Refining a nanobody against a bacterial methyltransferase

The target is a class I SAM-dependent methyltransferase from the Bacillaceae, possibly one domain of a larger protein. Its site combines a helical surface with neighbouring loops, and the binder is a nanobody of 117 residues. All structures and binding outcomes here come from computation, not measurement.

Target sequence: MGALQPGMDIHGSRSFGKDAKDCAEKAVQLDRQNRVNLIHGTIEDLPQLDFKFDAASCILVLHFVYELEAKLNLLRTVKANLKPGAPFVVVSAYGDRDGMELQDRLSIWKSFWLDAGHPQTNVDEMVNSRMMSLSFLPEAEIEQLLTEAVFRKVTRFFSTVLMAGWICHAE

Starting nanobody: QVQLQESGGGLVQAGGSLRLSCAASGSTISGYPMGWYRQAPGKQRELVAVIYDEYTNYADSVKGRFTISRDNAKNTVYLQMDSLRPEDTAVYYCNAFRDFDTADNYWGQGTQVTVSS

Folding the sequences together gives this model.
């Protein structure tokens, strides 16, 4: 039997990169027990609901919420709309913008595209545009935001070269 | 594949306003982070504003003066530039990309904005 649920339908996918989306969707599906409403909408839709959801995800959105307090407010709004114990999946770019670990991962990422035949100048522009456009936080700070928003059992369950996924639970 | 075309640039006096448009074709801009960048002569290209869904961010130098917006039905992104200053003089470029797991990174040809004192 499928997990058909009453509730707010997902309006449009906000997915970036097939692998990250696939992992997040599988993590949410595996945590489901037959009754799950998934929300891939904007945060503005959540406060208008008169019921709480079985699960949520925030996929490739957090790094566009630039202010630290705004990130926390987004996570708190998601938490407030989830049933106790409900799973929440976050996928975000991560790293210390000034740190060697992110620079090492960027070098691997660049090498992948260069080996695939992309010109050096194109790869440099791809890196520059993303580095200028995204808000990066180190893994520990993302996990701290989730804990501060009163999510528990924060677990990083995958990473790509530049992004990672966490699952946690509203408690 | 996305093709981006900027328009709306020109000459304007300090304190004036301009609205730039970035029309997309070849695919919908829904699902793309979109941005405006600028490059003054002899300087590196810098971020001006970025929009993803309802989330926006601005360079400190333009906060409160510039507003980025999008109209998905027209497949277009806008940059409203108010209270223009001579230091805003640059070629303005529209950009779209998806994420780090793809090579999607699209630029327009640019539109010149010149602010006279």
């Amino acid at each position: 039997m499928g997990a058909l649920q009453p509730g707010m339908d997902i309006h449009g996918s906000r997915s970036f990169g097939k692998d990250a989306k696939d992992c997040a969707e599988k993590a949410v599906q595996l945590d489901r027990q037959n009754r799950v409403n998934l929300i891939h909408g904007t945060i503005e839709d959540l406060p208008q609901l008169d019921f709480k959801f079985d699960a949520a995800s925030c996929i490739l959105v957090l790094h566009f919420v630039y202010e630290l307090e705004a990130k926390l407010n987004l996570l708190r709004t998601v938490k407030a709309n989830l049933k106790p114990g409900a799973p929440f999946v976050v996928v975000s770019a991560y790293g210390d913008r000034d740190g060697m670990e992110l620079q090492d991962r960027l070098s691997i990422w660049k090498s992948f595209w260069l080996d695939a035949g992309h010109p050096q100048t194109n790869v440099d522009e791809m890196v520059n545009s993303r580095m200028m456009s995204l808000s990066f936080l180190p893994e520990a700070e993302i996990e701290q935001l989730l804990t501060e928003a009163v999510f528990r059992k924060v677990t990083r369950f995958f990473s790509t070269v530049l992004m990672a996924g966490w699952i946690c639970h509203a408690e | 594949q996305v093709q981006l075309q900027e328009s709306g640039g020109g000459l304007v006096q300090a304190g004036g306003s301009l609205r730039l448009s970035c029309a997309a074709s070849g695919s919908t801009i829904s699902g793309y982070p979109m941005g405006w960048y600028r490059q003054a002569p002899g300087k590196q290209r810098e971020l001006v504003a970025v929009i993803y869904d309802e989330y926006t961010n601005y360079a400190d130098s333009v906060k409160g003066r510039f507003t980025i917006s999008r109209d998905n039905a027209k497949n277009t992104v806008y940059l409203q530039m108010d209270s223009l200053r001579p230091e805003d003089t640059a070629v303005y470029y529209c950009n779209a990309f998806r994420d780090f797991d793809t090579a999607d990174n699209y630029w327009g040809q640019g539109t010149q904005v010149t602010v006279s004192s």

Residues are numbered sequentially along each chain, without an antibody numbering scheme. At the start, the binder's CDR1 and CDR2 loops lie against the target loop around F64, while CDR3 and part of the framework meet the helices bearing target W113 and R130. Each mutant is built on the incumbent, the best design so far, and compared with it.

We begin with F100W in CDR3, which is predicted to leave binding about the same. The phenylalanine sits among target W109, R130, L134, F136, L162 and M163. Tryptophan keeps only L134 and M163, and the backbone hydrogen bond to W109 goes. These losses do not explain the tie, and F100 stays.

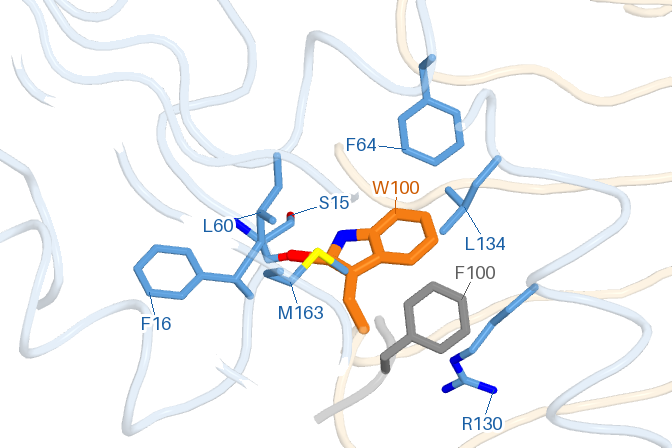
F100W, with the old side chain in gray, the new one in orange and target residues including R130, L134 and M163 in blue. Dashes in these pictures mark polar contacts in a single prediction; the description keeps to bonds found in a majority of the models.

The paired CDR3 swaps A103F and N105D enhance predicted affinity. F103 keeps alanine's contacts with target W113 and M126 and reaches V123, as suits a large ring on a hydrophobic surface. D105 gives up target M126 and a hydrogen bond to S129 for a salt bridge with R130, and the pose shifts. Either swap could be responsible, and both enter the incumbent.

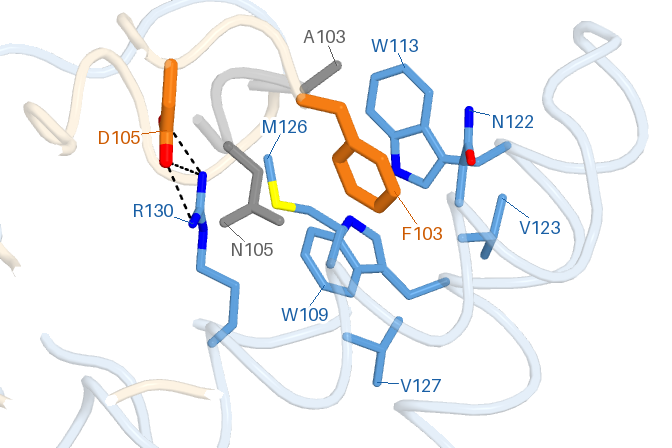
A103F and N105D with target W113, V123, M126 and R130.

Against the target, the CDR3 mutant carrying D99I and D105H is predicted to perform worse than the incumbent. D99 only grazes target R130, whereas isoleucine lies against H63, F64, R130 and L134. Histidine, however, reduces the salt bridge with R130 to a hydrogen bond. The lost charge pairing may outweigh the new packing, though the swaps are not tested separately.

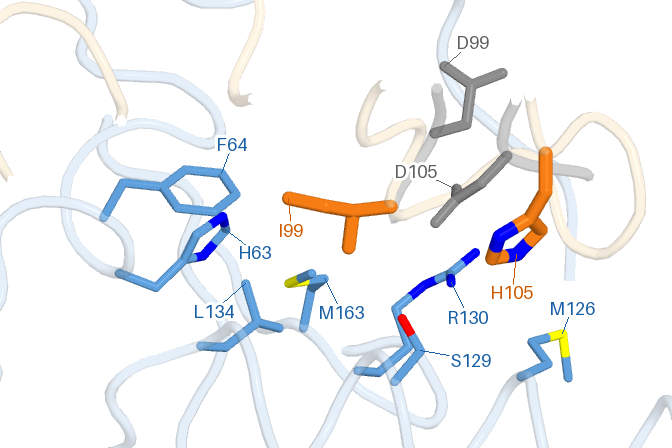
D99I and D105H with target H63, F64, R130 and L134, the old binder laid onto the new pose.

Versus the incumbent, F97L in CDR3 is expected to bind about equally well. The smaller leucine still rests on target R130 but no longer reaches F64, which suggests that this ring contact is dispensable here. F97 stays.

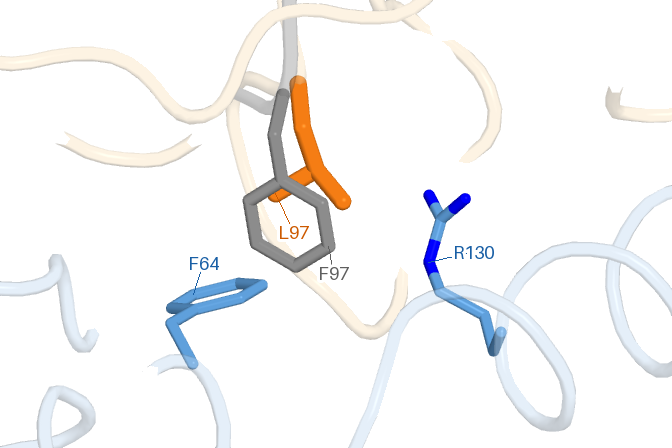
F97L with target F64 and R130.

The binder is next changed by P33A in CDR1, with no net effect on predicted binding. Alanine touches target F64 just as proline does, although the pose shifts. The proline ring seems unnecessary, but removing it brings no advantage.

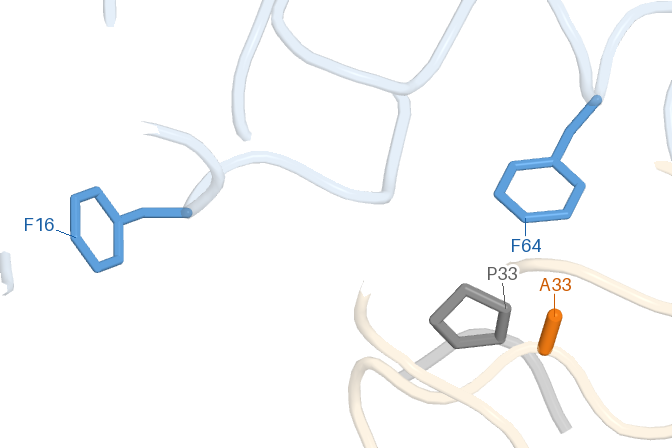
P33A with target F16 and F64.

At the same position we try P33H, and the prediction is reduced binding. Histidine keeps target F64 and adds a hydrogen bond to S15, but the binder moves, separating its V50 from target Y66 and its F97 from F64. The new bond may not repay the disturbed packing.

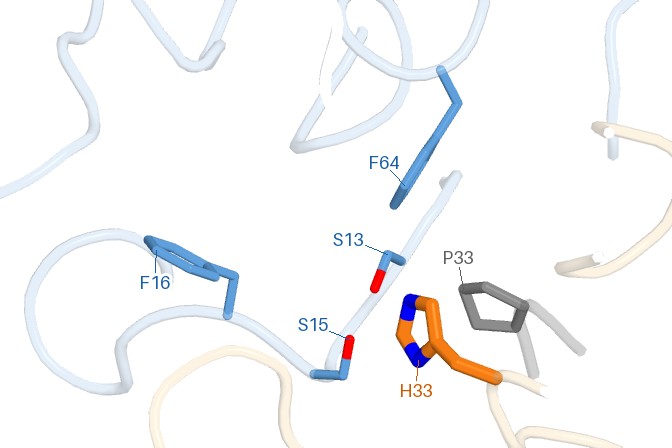
P33H with target S15 and F64.

The combination of P33S in CDR1 and Y52V in CDR2 reduces predicted affinity. Serine has no stable contact with the target, and valine keeps target F64 but loses V61. The pose shifts, and framework L47 leaves target M132. Thinner cover over the hydrophobic loop is a plausible cause, but neither swap can be blamed alone.

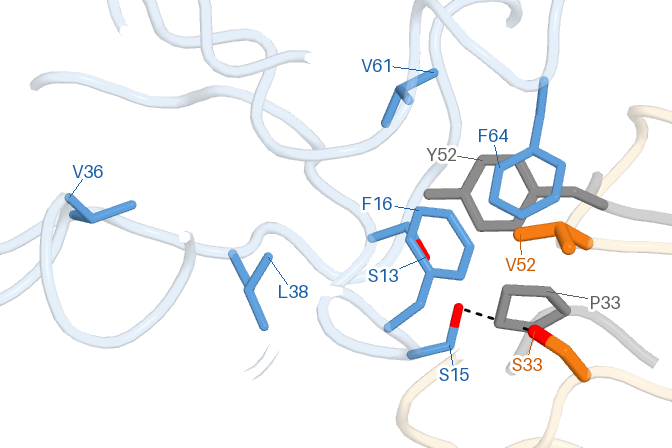
P33S and Y52V with target V61 and F64.

Against the target, the CDR2 mutant D53Y is predicted to perform far better than the incumbent. Aspartate merely brushes target H40 and G41, while tyrosine packs against H40. A ring offers broad contact and avoids the cost of shedding water from a charged group. The pose also shifts, bringing binder F103 to target N122 and its backbone to R130, so the benefit may be spread across the interface. This mutant becomes the incumbent.

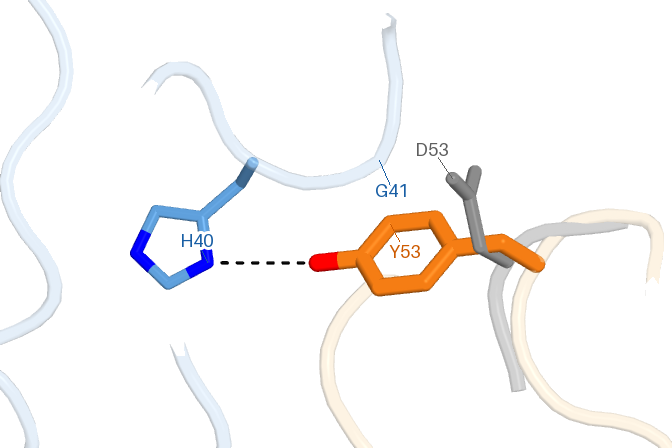
D53Y with target H40 and G41.

Versus this new incumbent, D105E in CDR3 is expected to bind far worse. Glutamate keeps the salt bridge with target R130 and adds contacts with M126 and S129. Yet the binder shifts, its Y55 leaves target Y66 and A70, and its T102 backbone loses a hydrogen bond to R130. The longer side chain may hold the salt bridge only at the expense of the fit elsewhere.

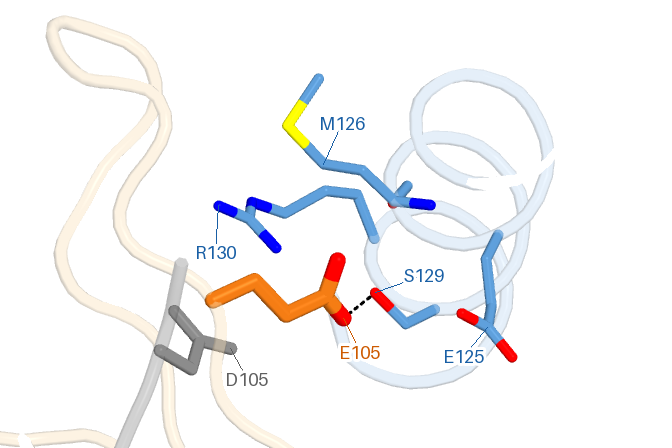
D105E with target M126, S129 and R130.

The binder is changed by F103M in CDR3, and predicted binding is impaired. Methionine touches the same target residues, W113, H118, N122, V123 and M126, but the backbone hydrogen bonds from binder positions 102 and 103 to R130 disappear. A rigid ring probably seats the loop better than a flexible chain does.

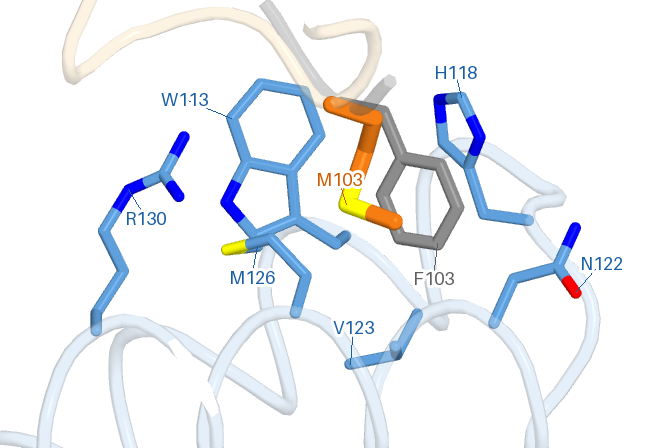
F103M with target W113, H118, V123, M126 and R130.

We turn to G31N in CDR1, where the prediction is essentially unchanged binding. Neither glycine nor asparagine makes a lasting contact with the target, so the tie is unsurprising. G31 stays.

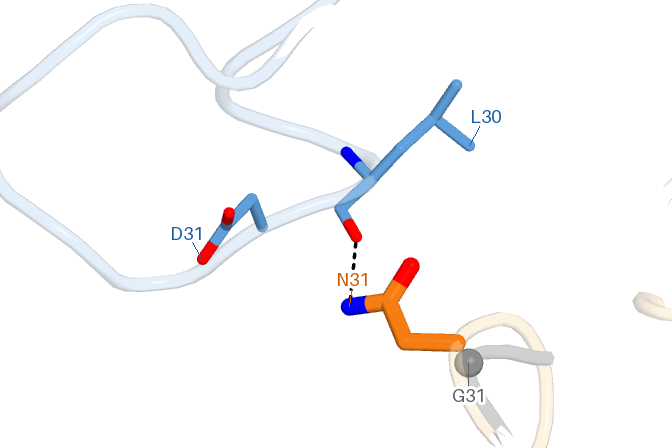
G31N with target L30 and D31.

Together, the CDR3 swaps F97L and F103L reduce predicted affinity. L97 again loses target F64, while L103 loses N122, V123 and the backbone bond to R130. Because F97L alone is neutral on an earlier incumbent, the likelier cause is that leucine covers too little of the helical patch at 103.

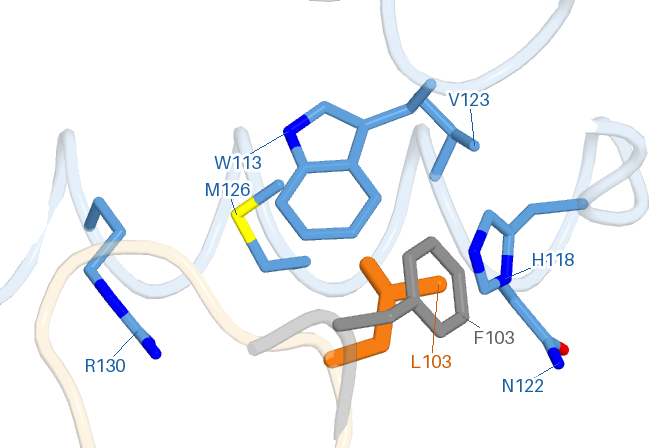
The F103L swap with target W113, N122, V123 and R130.

Against the target, the CDR1 mutant P33L is predicted to perform on par with the incumbent. Leucine keeps target F64. In a shifted pose, binder Y37 and N95 hydrogen-bond to target R130 and binder F97 reaches M126, but binder V50 and Y55 leave target Y66. The gains and losses appear to cancel, and proline stays.

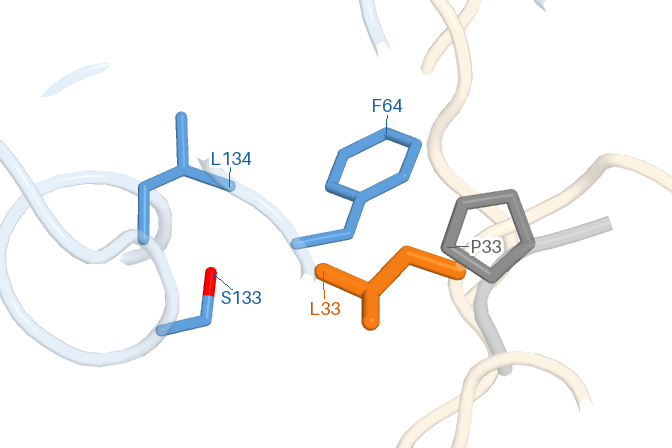
P33L with target F64, S133 and L134.

Versus the incumbent, E54R in CDR2 is expected to bind about equally well. Glutamate lies near the like charge of target E44, and arginine turns that encounter into a salt bridge. Water may screen the pair enough that its sign matters little. E54 stays.

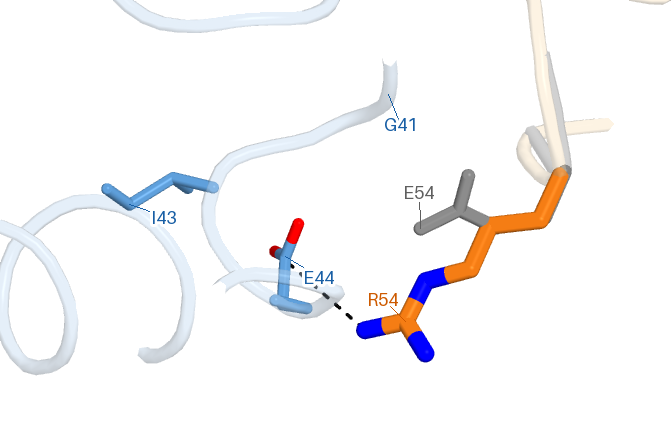
E54R with target G41, I43 and E44.

The binder is changed by D101P and F103I in CDR3, and what follows is weaker predicted binding. Proline leaves target A3 and only skims W109 and W113. Isoleucine loses target H118, N122 and the backbone bond to R130, and the pose shifts. This fits a preference for a ring at 103, though proline may also distort the loop.

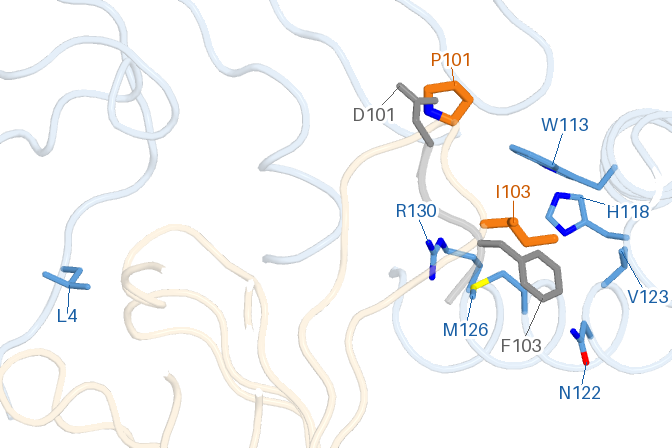
D101P and F103I with target W113, H118, N122 and R130.

We then examine D101W in CDR3, and predicted binding is about the same. Tryptophan trades aspartate's contact with target A3 for L4 and L60. The contacts do not explain why this hydrophobic pairing brings no gain, and D101 stays.

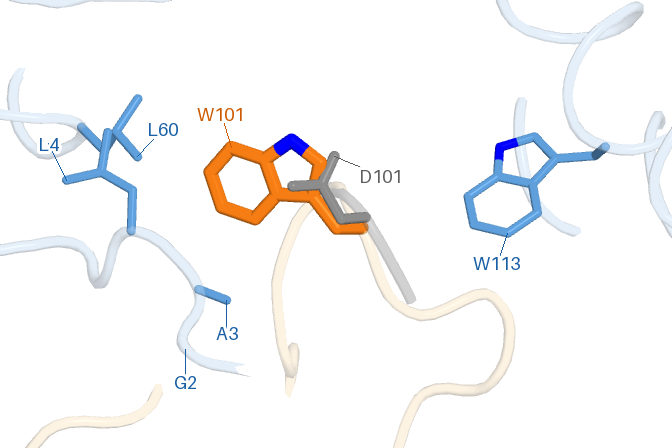
D101W with target A3, L4 and L60.

The P33Q swap in CDR1 enhances predicted affinity. Glutamine still lies against target F64, and its amide hydrogen-bonds to both the side chain and the backbone of S133. The pose shifts much as with leucine, bringing binder Y37 and N95 to target R130, while binder R45 loses a salt bridge with target E125. Since leucine only ties, the bonds to S133 are the likely advantage. This mutant becomes the incumbent.

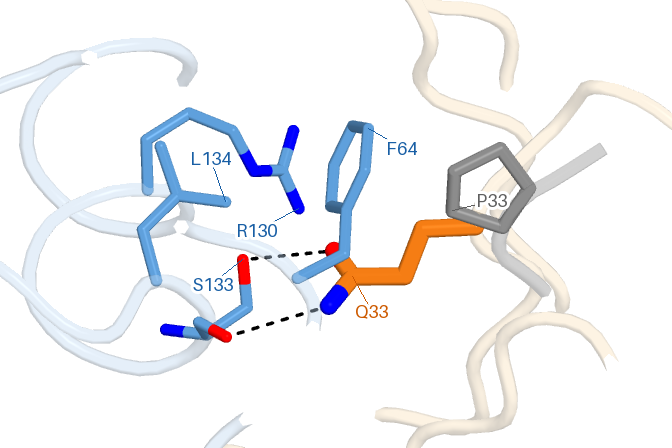
P33Q with target F64, R130 and S133.

The best design overall carries P33Q, D53Y, A103F and N105D. It is predicted to bind far better than the starting nanobody, and its modelled interface is a confident one.

Final nanobody: QVQLQESGGGLVQAGGSLRLSCAASGSTISGYQMGWYRQAPGKQRELVAVIYYEYTNYADSVKGRFTISRDNAKNTVYLQMDSLRPEDTAVYYCNAFRDFDTFDDYWGQGTQVTVSS

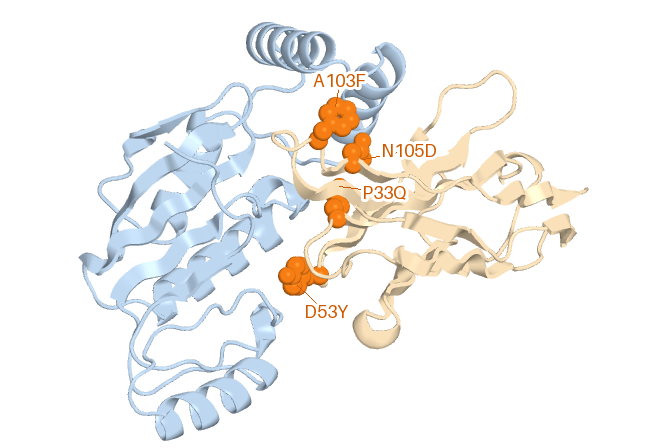
The final complex, with the target in pale blue, the binder in pale orange and side chains that differ from the start as orange spheres.

On the target's helices, the predictions favor phenylalanine at binder position 103, covering W113, V123 and M126, and a short acid at 105 to pair with R130. Target R130 also takes hydrogen bonds from binder Y37 and N95, while binder F100 occupies the neighbouring hydrophobic patch. Along the target's loops, they favor tyrosine at binder position 53, near I39 and H40, with binder Y52 retained over V61 and F64. Between these regions, glutamine at binder position 33 touches target F64 and bonds to S133.

The predictions argue against aliphatic side chains at binder position 103, glutamate at 105 and histidine at 33, and less firmly against removing the charge at 105 or shrinking 33 and 52 together. The single swaps tried at 31, 54, 97, 100 and 101 make little difference. Above all, they favor new contacts that leave the rest of the binder well seated.